Student: The target is the bacillithiol system protein YtxJ from Psychroflexus.

Target sequence: MGFFDKIFKTEKNQTLNNRFEILNQEKTVSDLIDESKKTFVLIFKHSPRCGISSMVLNQFKNQIPSDTKAKFYLLNVIQNRDFSSQLAKDLNVVHESPQLIVLKDAQVINESSHSAINRLNFGDFEL

Starting minibinder: SSQLMRELEKFFLNFNMFKNPEETDQEIYGRFMANAYQVFEKYYRALGKSEDQIFEIFSEHLDYIEKKFEEGYKEQKKEYERRLNQ

Here is the predicted structure of the unmutated complex.
């Protein structure tokens, strides 16, 4: 077992912070779509052992406005491969990681990957 | 290149892994990678590279940077644990 496997193996509730809810199989894609009818739903697809994905997530977290009403989800695509695939199929987006998907009114209104994630303008989404 | 490597070495020596006691190891890794990226960004932006070009160059160095994370993390973890034990 390599260093990174050991360091990430026992992480529990690591990303349960003030901004992100951990997305696992407790919610369906339909649940997320329904929630998007009430507010902006942002889903960050993350590969925790990938340096690029970890870098982009760190940069993204630092850009989130303190007063946003949007709902943020973090999805570990390595631990949730089936759900990640279902999400991509149901939303008709190419699966990538890191990837940010923005849902509003049951529609994907923005999809971005890699460095493009950090060019998102939160002002355009009114929170 | 040798100028970039000197700036990277300075970054590796000065980065505090356990600056924030509440950070998870995944968060420490993310912060390290983001700060390492800033070194590449500063250097290559001054040379006129685009963000996409810088991102690609950084990606090509990931194995090296991850090795430096592992080395620094292990070294600093020993000292951090000693300080907690007083």
């Amino acid at each position: 077992m390599g260093f990174f496997d050991k360091i990430f193996k026992t992480e529990k509730n690591q990303t349960l912070n003030n901004r992100f809810e951990i997305l696992n199989q407790e919610k369906t894609v339909s649940d997320l779509i329904d929630e998007s009818k009430k507010t902006f739903v942002l889903i960050f697809k993350h590969s925790p052992r990938c340096g690029i994905s970890s870098m982009v997530l760190n940069q993204f977290k630092n850009q989130i406005p303190s007063d946003t009403k949007a709902k943020f989800y973090l999805l570990n695509v390595i631990q949730n491969r089936d759900f990640s695939s279902q999400l991509a199929k149901d939303l008709n987006v190419v699966h990538e990681s890191p990837q940010l998907i923005v849902l509003k009114d049951a529609q994907v209104i923005n999809e971005s990957s890699h460095s493009a994630i950090n060019r998102l303008n939160f002002g355009d989404f009114e929170l | 290149s040798s100028q970039l490597m000197r700036e990277l070495e300075k970054f590796f020596l000065n980065f505090n892994m356990f600056k924030n006691p509440e950070e998870t190891d995944q968060e420490i890794y993310g912060r390290f990678m983001a700060n390492a990226y800033q070194v590449f960004e500063k250097y290559y932006r001054a040379l006129g590279k685009s963000e996409d070009q810088i991102f690609e160059i950084f990606s090509e160095h990931l194995d090296y940077i991850e090795k430096k994370f592992e080395e620094g993390y292990k070294e600093q973890k020993k000292e951090y644990e000693r300080r907690l034990n007083q």

Tutor: All structures and binding effects here are computed predictions, with no experimental measurement behind them.

Student: What does T24->L + E70->F do to the binder?

Tutor: The modelled interface improves, making this the incumbent. In a binder loop, T24 only grazes target Q14, whereas L24 rests against target T15. On helix 3, E70 meets only target F3, while F70 reaches F3, F4, I7 and F8, displacing binder F69 from that patch. Both changes add nonpolar contact, so either could be responsible.

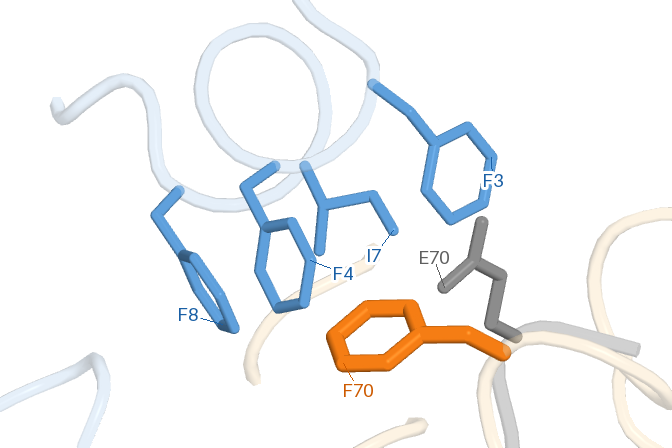
E70->F beside target F3, F4, I7 and F8, with the old side chain gray, the new one orange and target residues blue. In every panel, a dashed line is a polar contact in that particular model; the text goes by what most predictions agree on, which may be fewer bonds.

Student: And D25->E + F55->N?

Tutor: This is predicted to weaken binding greatly, so the incumbent stays. Binder D25, on helix 2, lies against target I7, and F55, on helix 3, against target I52, M55, H114 and S115. The variant has no reliable placement, but small, polar asparagine seems a poor substitute for that ring.

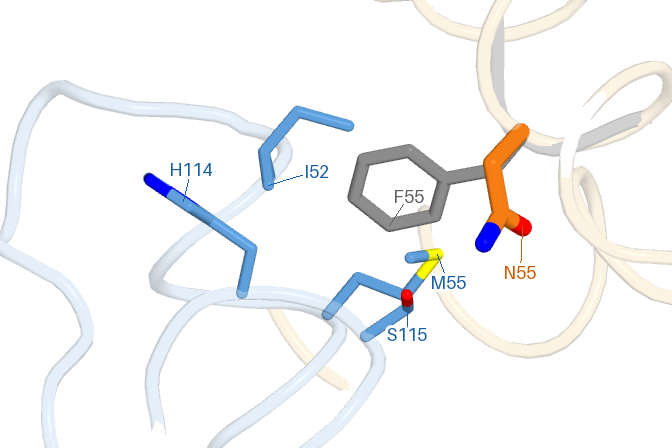
F55->N laid onto the earlier pose, with target I52, M55, H114 and S115.

Student: What about G30->H + F55->L + F58->I?

Tutor: The modelled interface deteriorates sharply, and the step is dropped. Binder G30, on helix 2, skims target S54, M55 and N58, while both helix 3 phenylalanines cover target I52 and M55. Histidine may crowd the interface and the smaller side chains may leave gaps, but the pose is too uncertain to tell.

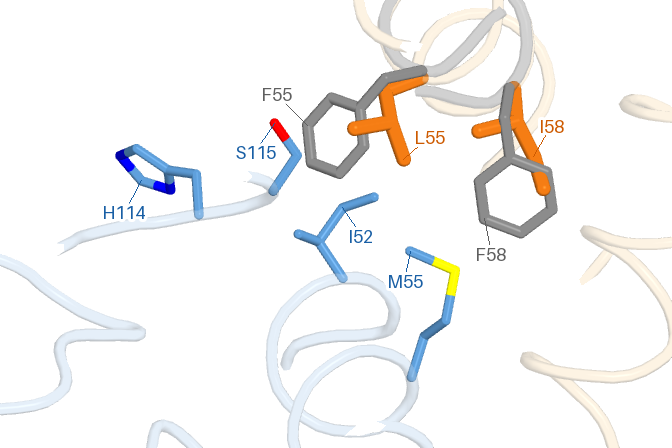
F55->L + F58->I laid onto the earlier pose, with target I52, M55, H114 and S115.

Student: How does Q26->K + D52->E + L62->F fare?

Tutor: Predicted binding weakens greatly, leaving the incumbent in place. Binder Q26, on helix 2, contacts target F8. On helix 3, D52 forms a salt bridge with target R119, and L62 meets target G51 and I52. Added charge or bulk could disturb these fits, though no dependable pose emerges.

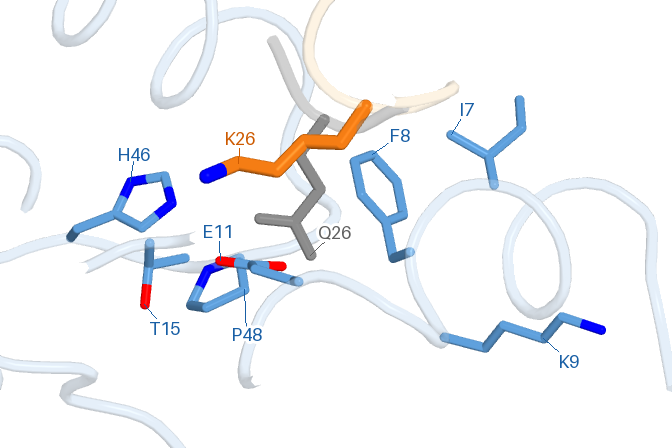
Q26->K near target I7, F8, E11 and P48.

Student: Next is Y29->F + F70->E.

Tutor: This is predicted to strengthen binding and becomes the incumbent. Losing its hydroxyl costs binder position 29, on helix 2, a hydrogen bond to the backbone of target G51, but the ring keeps target F8, G51 and S54 and adds F4 and C50. Binder E66 now bonds to that backbone instead. Restored E70 touches only target F3, and binder F69 regains target F3 and F4. The benefit may come from this whole rearrangement.

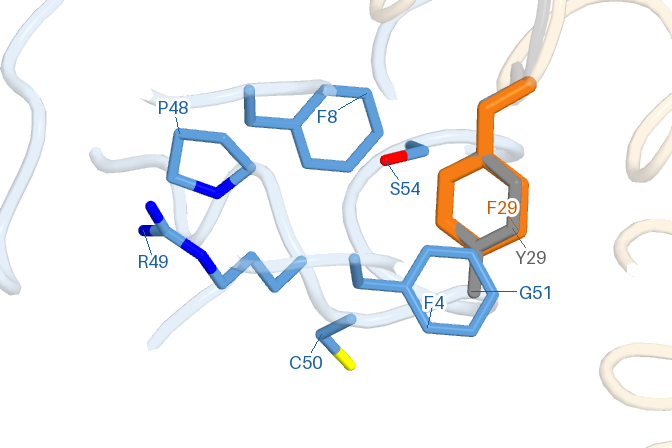
Y29->F among target F4, F8, C50, G51 and S54.

Student: What happens with D25->N + A34->S + S59->K?

Tutor: The modelled interface deteriorates, so the incumbent holds. Binder N25, like D25, only brushes the target. On helix 2, S34 replaces alanine's packing on target N58 with hydrogen bonds to N58 and the M55 backbone. On helix 3, K59 presses on target I52, which serine hardly reaches. A charge beside that nonpolar residue may be costly.

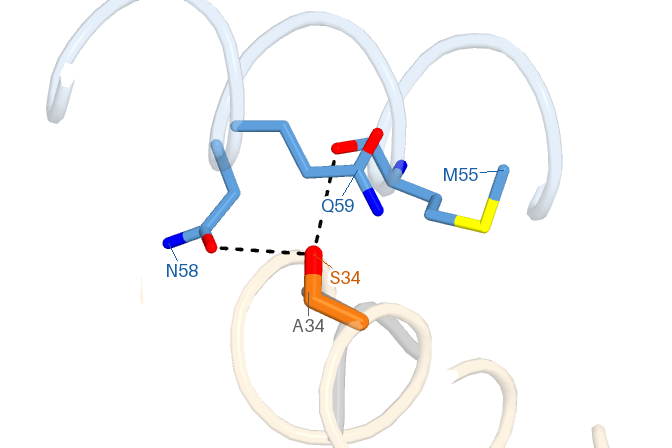
A34->S beside target M55, N58 and Q59.

Student: And L13->E + D25->N?

Tutor: Predicted binding weakens markedly, and neither change is kept. Binder N25 just grazes target F8 and N13. Position 13, on helix 1, has no lasting target contact either way. Glutamate might unsettle the binder's fold, but the contacts do not explain so large a loss.

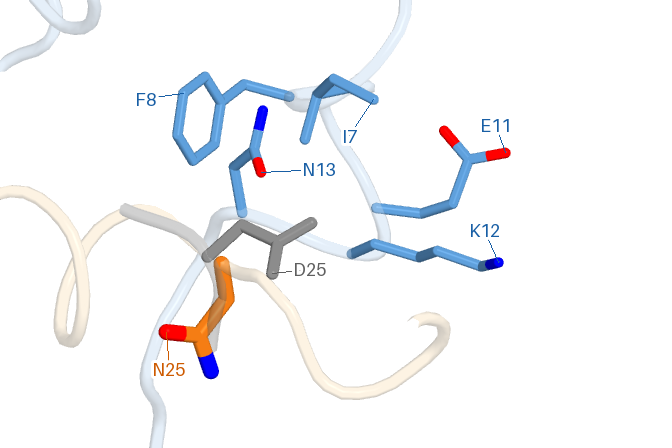
D25->N near target I7, F8, E11 and N13.

Student: How about D25->N + A34->S + S59->E?

Tutor: The modelled interface deteriorates greatly, so this is discarded. Binder S34 again makes both hydrogen bonds, N25 has no stable contact, and E59 lies on target I52. The salt bridge from binder E27 to target K61 disappears. With the same companion changes, glutamate fares worse than lysine at 59, and possibly neither charge suits the spot.

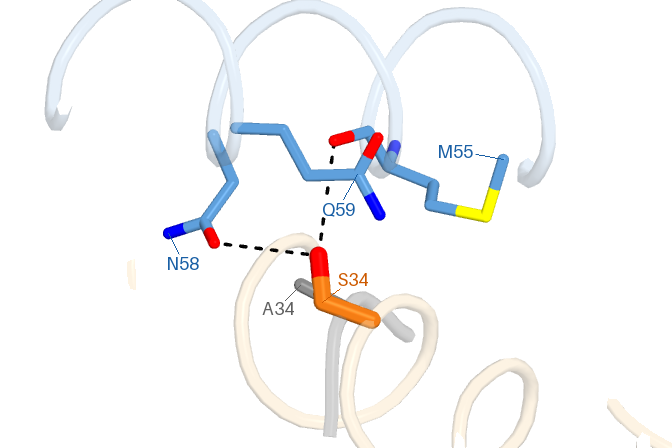
A34->S with target M55, N58 and Q59.

Student: What comes of D25->N + K78->A?

Tutor: It is predicted to weaken binding substantially, and the incumbent remains. Binder N25 skims target F8 and Q14, and position 78, on helix 3, stays out of steady contact. Binder F29 loses target C50 and K74 loses target F3, but the size of the drop is unexplained.

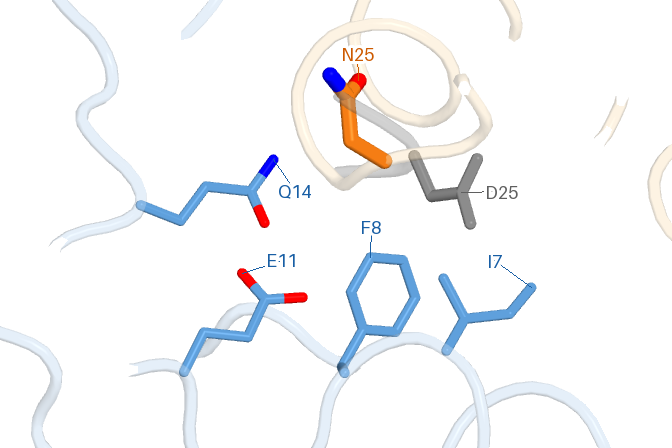
D25->N near target I7, F8, E11 and Q14.

Student: And P21->E + D25->N + A34->S?

Tutor: The modelled interface improves, and all three changes enter the incumbent. Binder N25 now nestles against target I7, F8 and E11, hydrogen bonding to the I7 backbone and, through its own backbone, to E11. Binder Q26 also bonds to target E11, and S34 to target N58. Position 21 has no steady target contact, but removing proline may let its loop settle differently. That could explain why N25 engages here and not in earlier steps, though no variant tests P21->E alone.

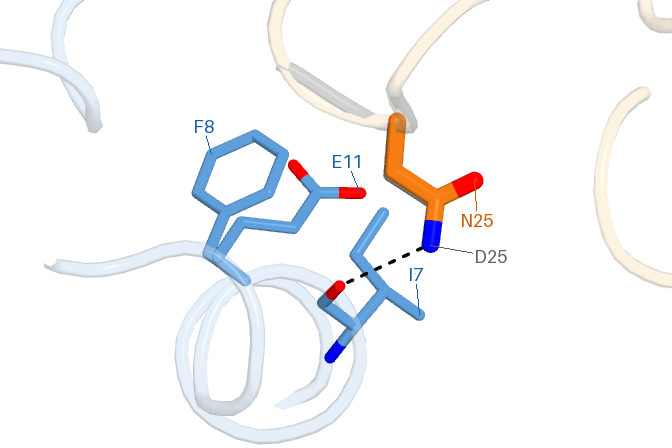
D25->N beside target I7, F8 and E11.

Student: What does M33->K + F55->M + L62->A give?

Tutor: A steep deterioration of the modelled interface, so it is set aside. Binder M33, on helix 2, covers target G51 and M55, while F55 and L62 both meet target I52. The new pose is unreliable, but introducing a charge, removing a ring and shortening leucine plausibly erode this nonpolar core.

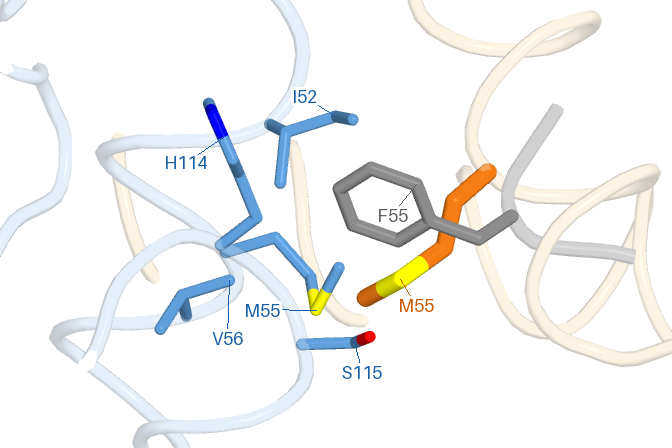
F55->M with target I52, M55, V56, H114 and S115.

Student: Then S34->E + D52->S?

Tutor: Binding is predicted to weaken, and the incumbent stands. Binder E34 keeps a hydrogen bond to target N58, and its packing moves to Q59. Short, neutral S52 loses the salt bridge to target R119, which is the likelier cost.

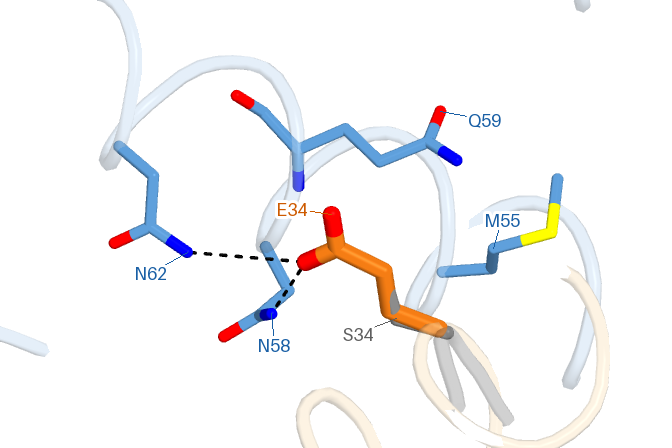
S34->E near target M55, N58, Q59 and N62.

Student: What about D52->Q + F69->Y?

Tutor: The modelled interface deteriorates severely, so neither change carries forward. Binder Q52 loses target R119, and Y69, on helix 3, leaves target F3 and F4. The pose shifts, with helix 1 meeting those rings instead. Losing the charge or adding a hydroxyl at a nonpolar contact could each contribute.

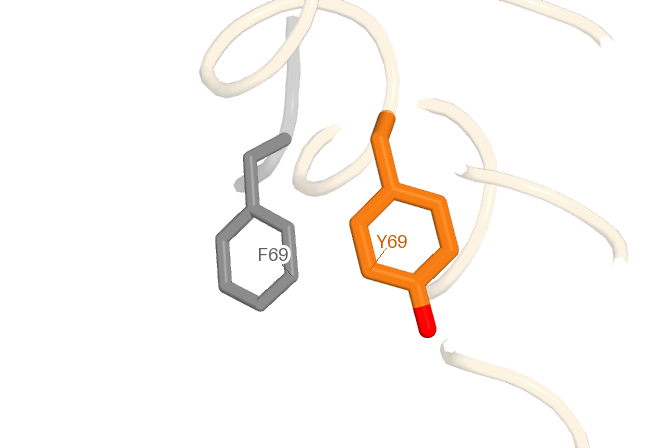
F69->Y with the old binder laid onto the new pose, and no target residue close enough to draw.

Student: And L24->N + N25->E?

Tutor: This is predicted to weaken binding and is not retained. Binder L24 lies against target E11, Q14 and L16, whereas N24 merely brushes Q14 and T15. Binder E25 still contacts target I7 and F8, but the hydrogen bonds vanish. Unlike asparagine, glutamate's side chain cannot donate one, and it may repel target E11.

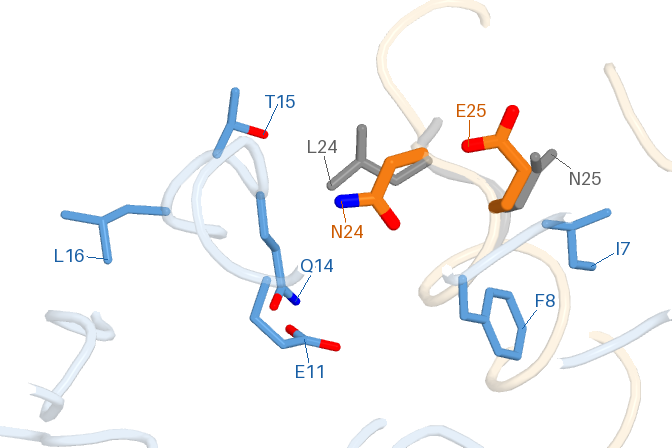
L24->N + N25->E near target I7, F8, E11, Q14, T15 and L16.

Student: How does F69->R + E70->F turn out?

Tutor: Predicted binding weakens considerably, so the incumbent is unchanged. The pose moves, and both binder positions lose target F3, with 69 also losing F4. Since F70 belongs to an earlier incumbent, arginine beside the aromatic patch is the more natural suspect, though the backgrounds differ.

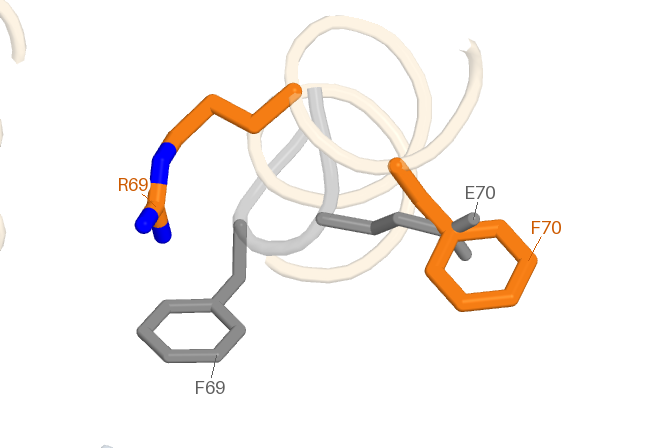
F69->R + E70->F with the old binder laid onto the new pose, and no target residue within drawing range.

Student: What of N25->Y + S34->Y?

Tutor: The modelled interface deteriorates heavily, and the step is rejected. Binder Y25 abandons target I7, F8 and E11 for R49. Binder Y34 spreads over target Q14, N58 and Q59 and hydrogen bonds to N62. The binder shifts, suggesting that the original fit cannot accommodate both large rings.

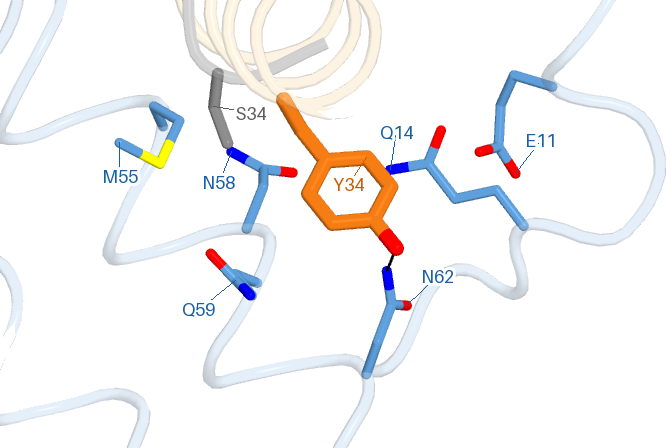
S34->Y with the old binder laid onto the new pose, near target Q14, N58, Q59 and N62.

Student: And G30->T + D52->Q + F58->V?

Tutor: Binding is expected to weaken greatly, so the incumbent persists. No trustworthy pose results. Binder T30 adds bulk facing target S54, M55 and N58, Q52 removes the charge paired with target R119, and V58 offers less cover for target I52 and M55. Any of these could matter.

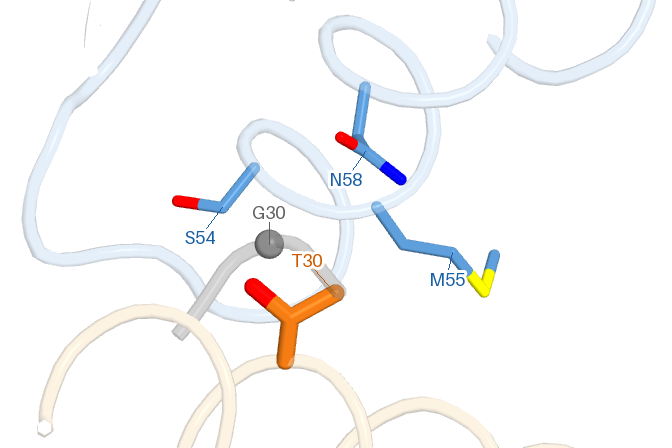
G30->T facing target S54, M55 and N58.

Student: What does F29->R + F55->L do?

Tutor: The modelled interface deteriorates sharply, and this is dropped. In a shifted pose, binder R29 keeps only target S54, losing F4, F8, C50 and G51. Binder L55 loses target I52 and H114 and scarcely reaches M55 and S115. Both sites appear to suit a broad nonpolar ring.

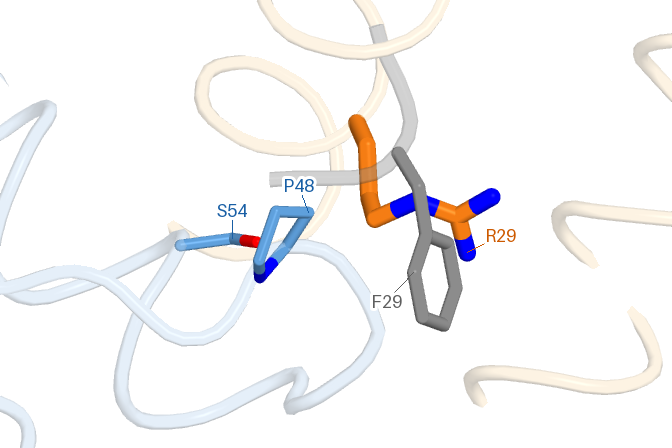
F29->R with the old binder laid onto the new pose, near target P48 and S54.

Student: Which design is best overall?

Tutor: The one carrying P21->E + T24->L + D25->N + Y29->F + A34->S. It is predicted to bind far more strongly than the start, and its interface is modelled with confidence.

Final sequence: SSQLMRELEKFFLNFNMFKNEEELNQEIFGRFMSNAYQVFEKYYRALGKSEDQIFEIFSEHLDYIEKKFEEGYKEQKKEYERRLNQ

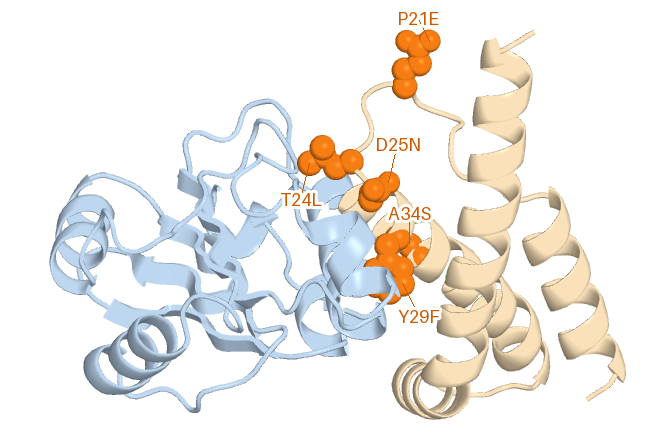
The final complex, with the target pale blue, the binder pale orange and side chains that differ from the start as orange spheres.

Student: So what does this target want from a binder?

Tutor: The predictions favor nonpolar cover for two patches. Binder F29 and F69 meet the target's aromatic cluster of F3, F4 and F8, while binder M33, Y37, F55, F58 and L62 cover the surface around target I52 and M55.

At the edges, they favor binder L24 against target E11, Q14 and L16, and the amides of N25 and Q26 bonding around target E11, with glutamate replacing proline at binder position 21. Small, polar binder S34 suits target N58, and acidic binder E27 and D52 pair with target K61 and R119.

They disfavor charges at binder 29, 33, 59 or 69, replacing the rings at 55 or 58, enlarging G30, tyrosines at 25 and 34, and neutralizing D52. Every step combines changes, so these preferences remain inferences.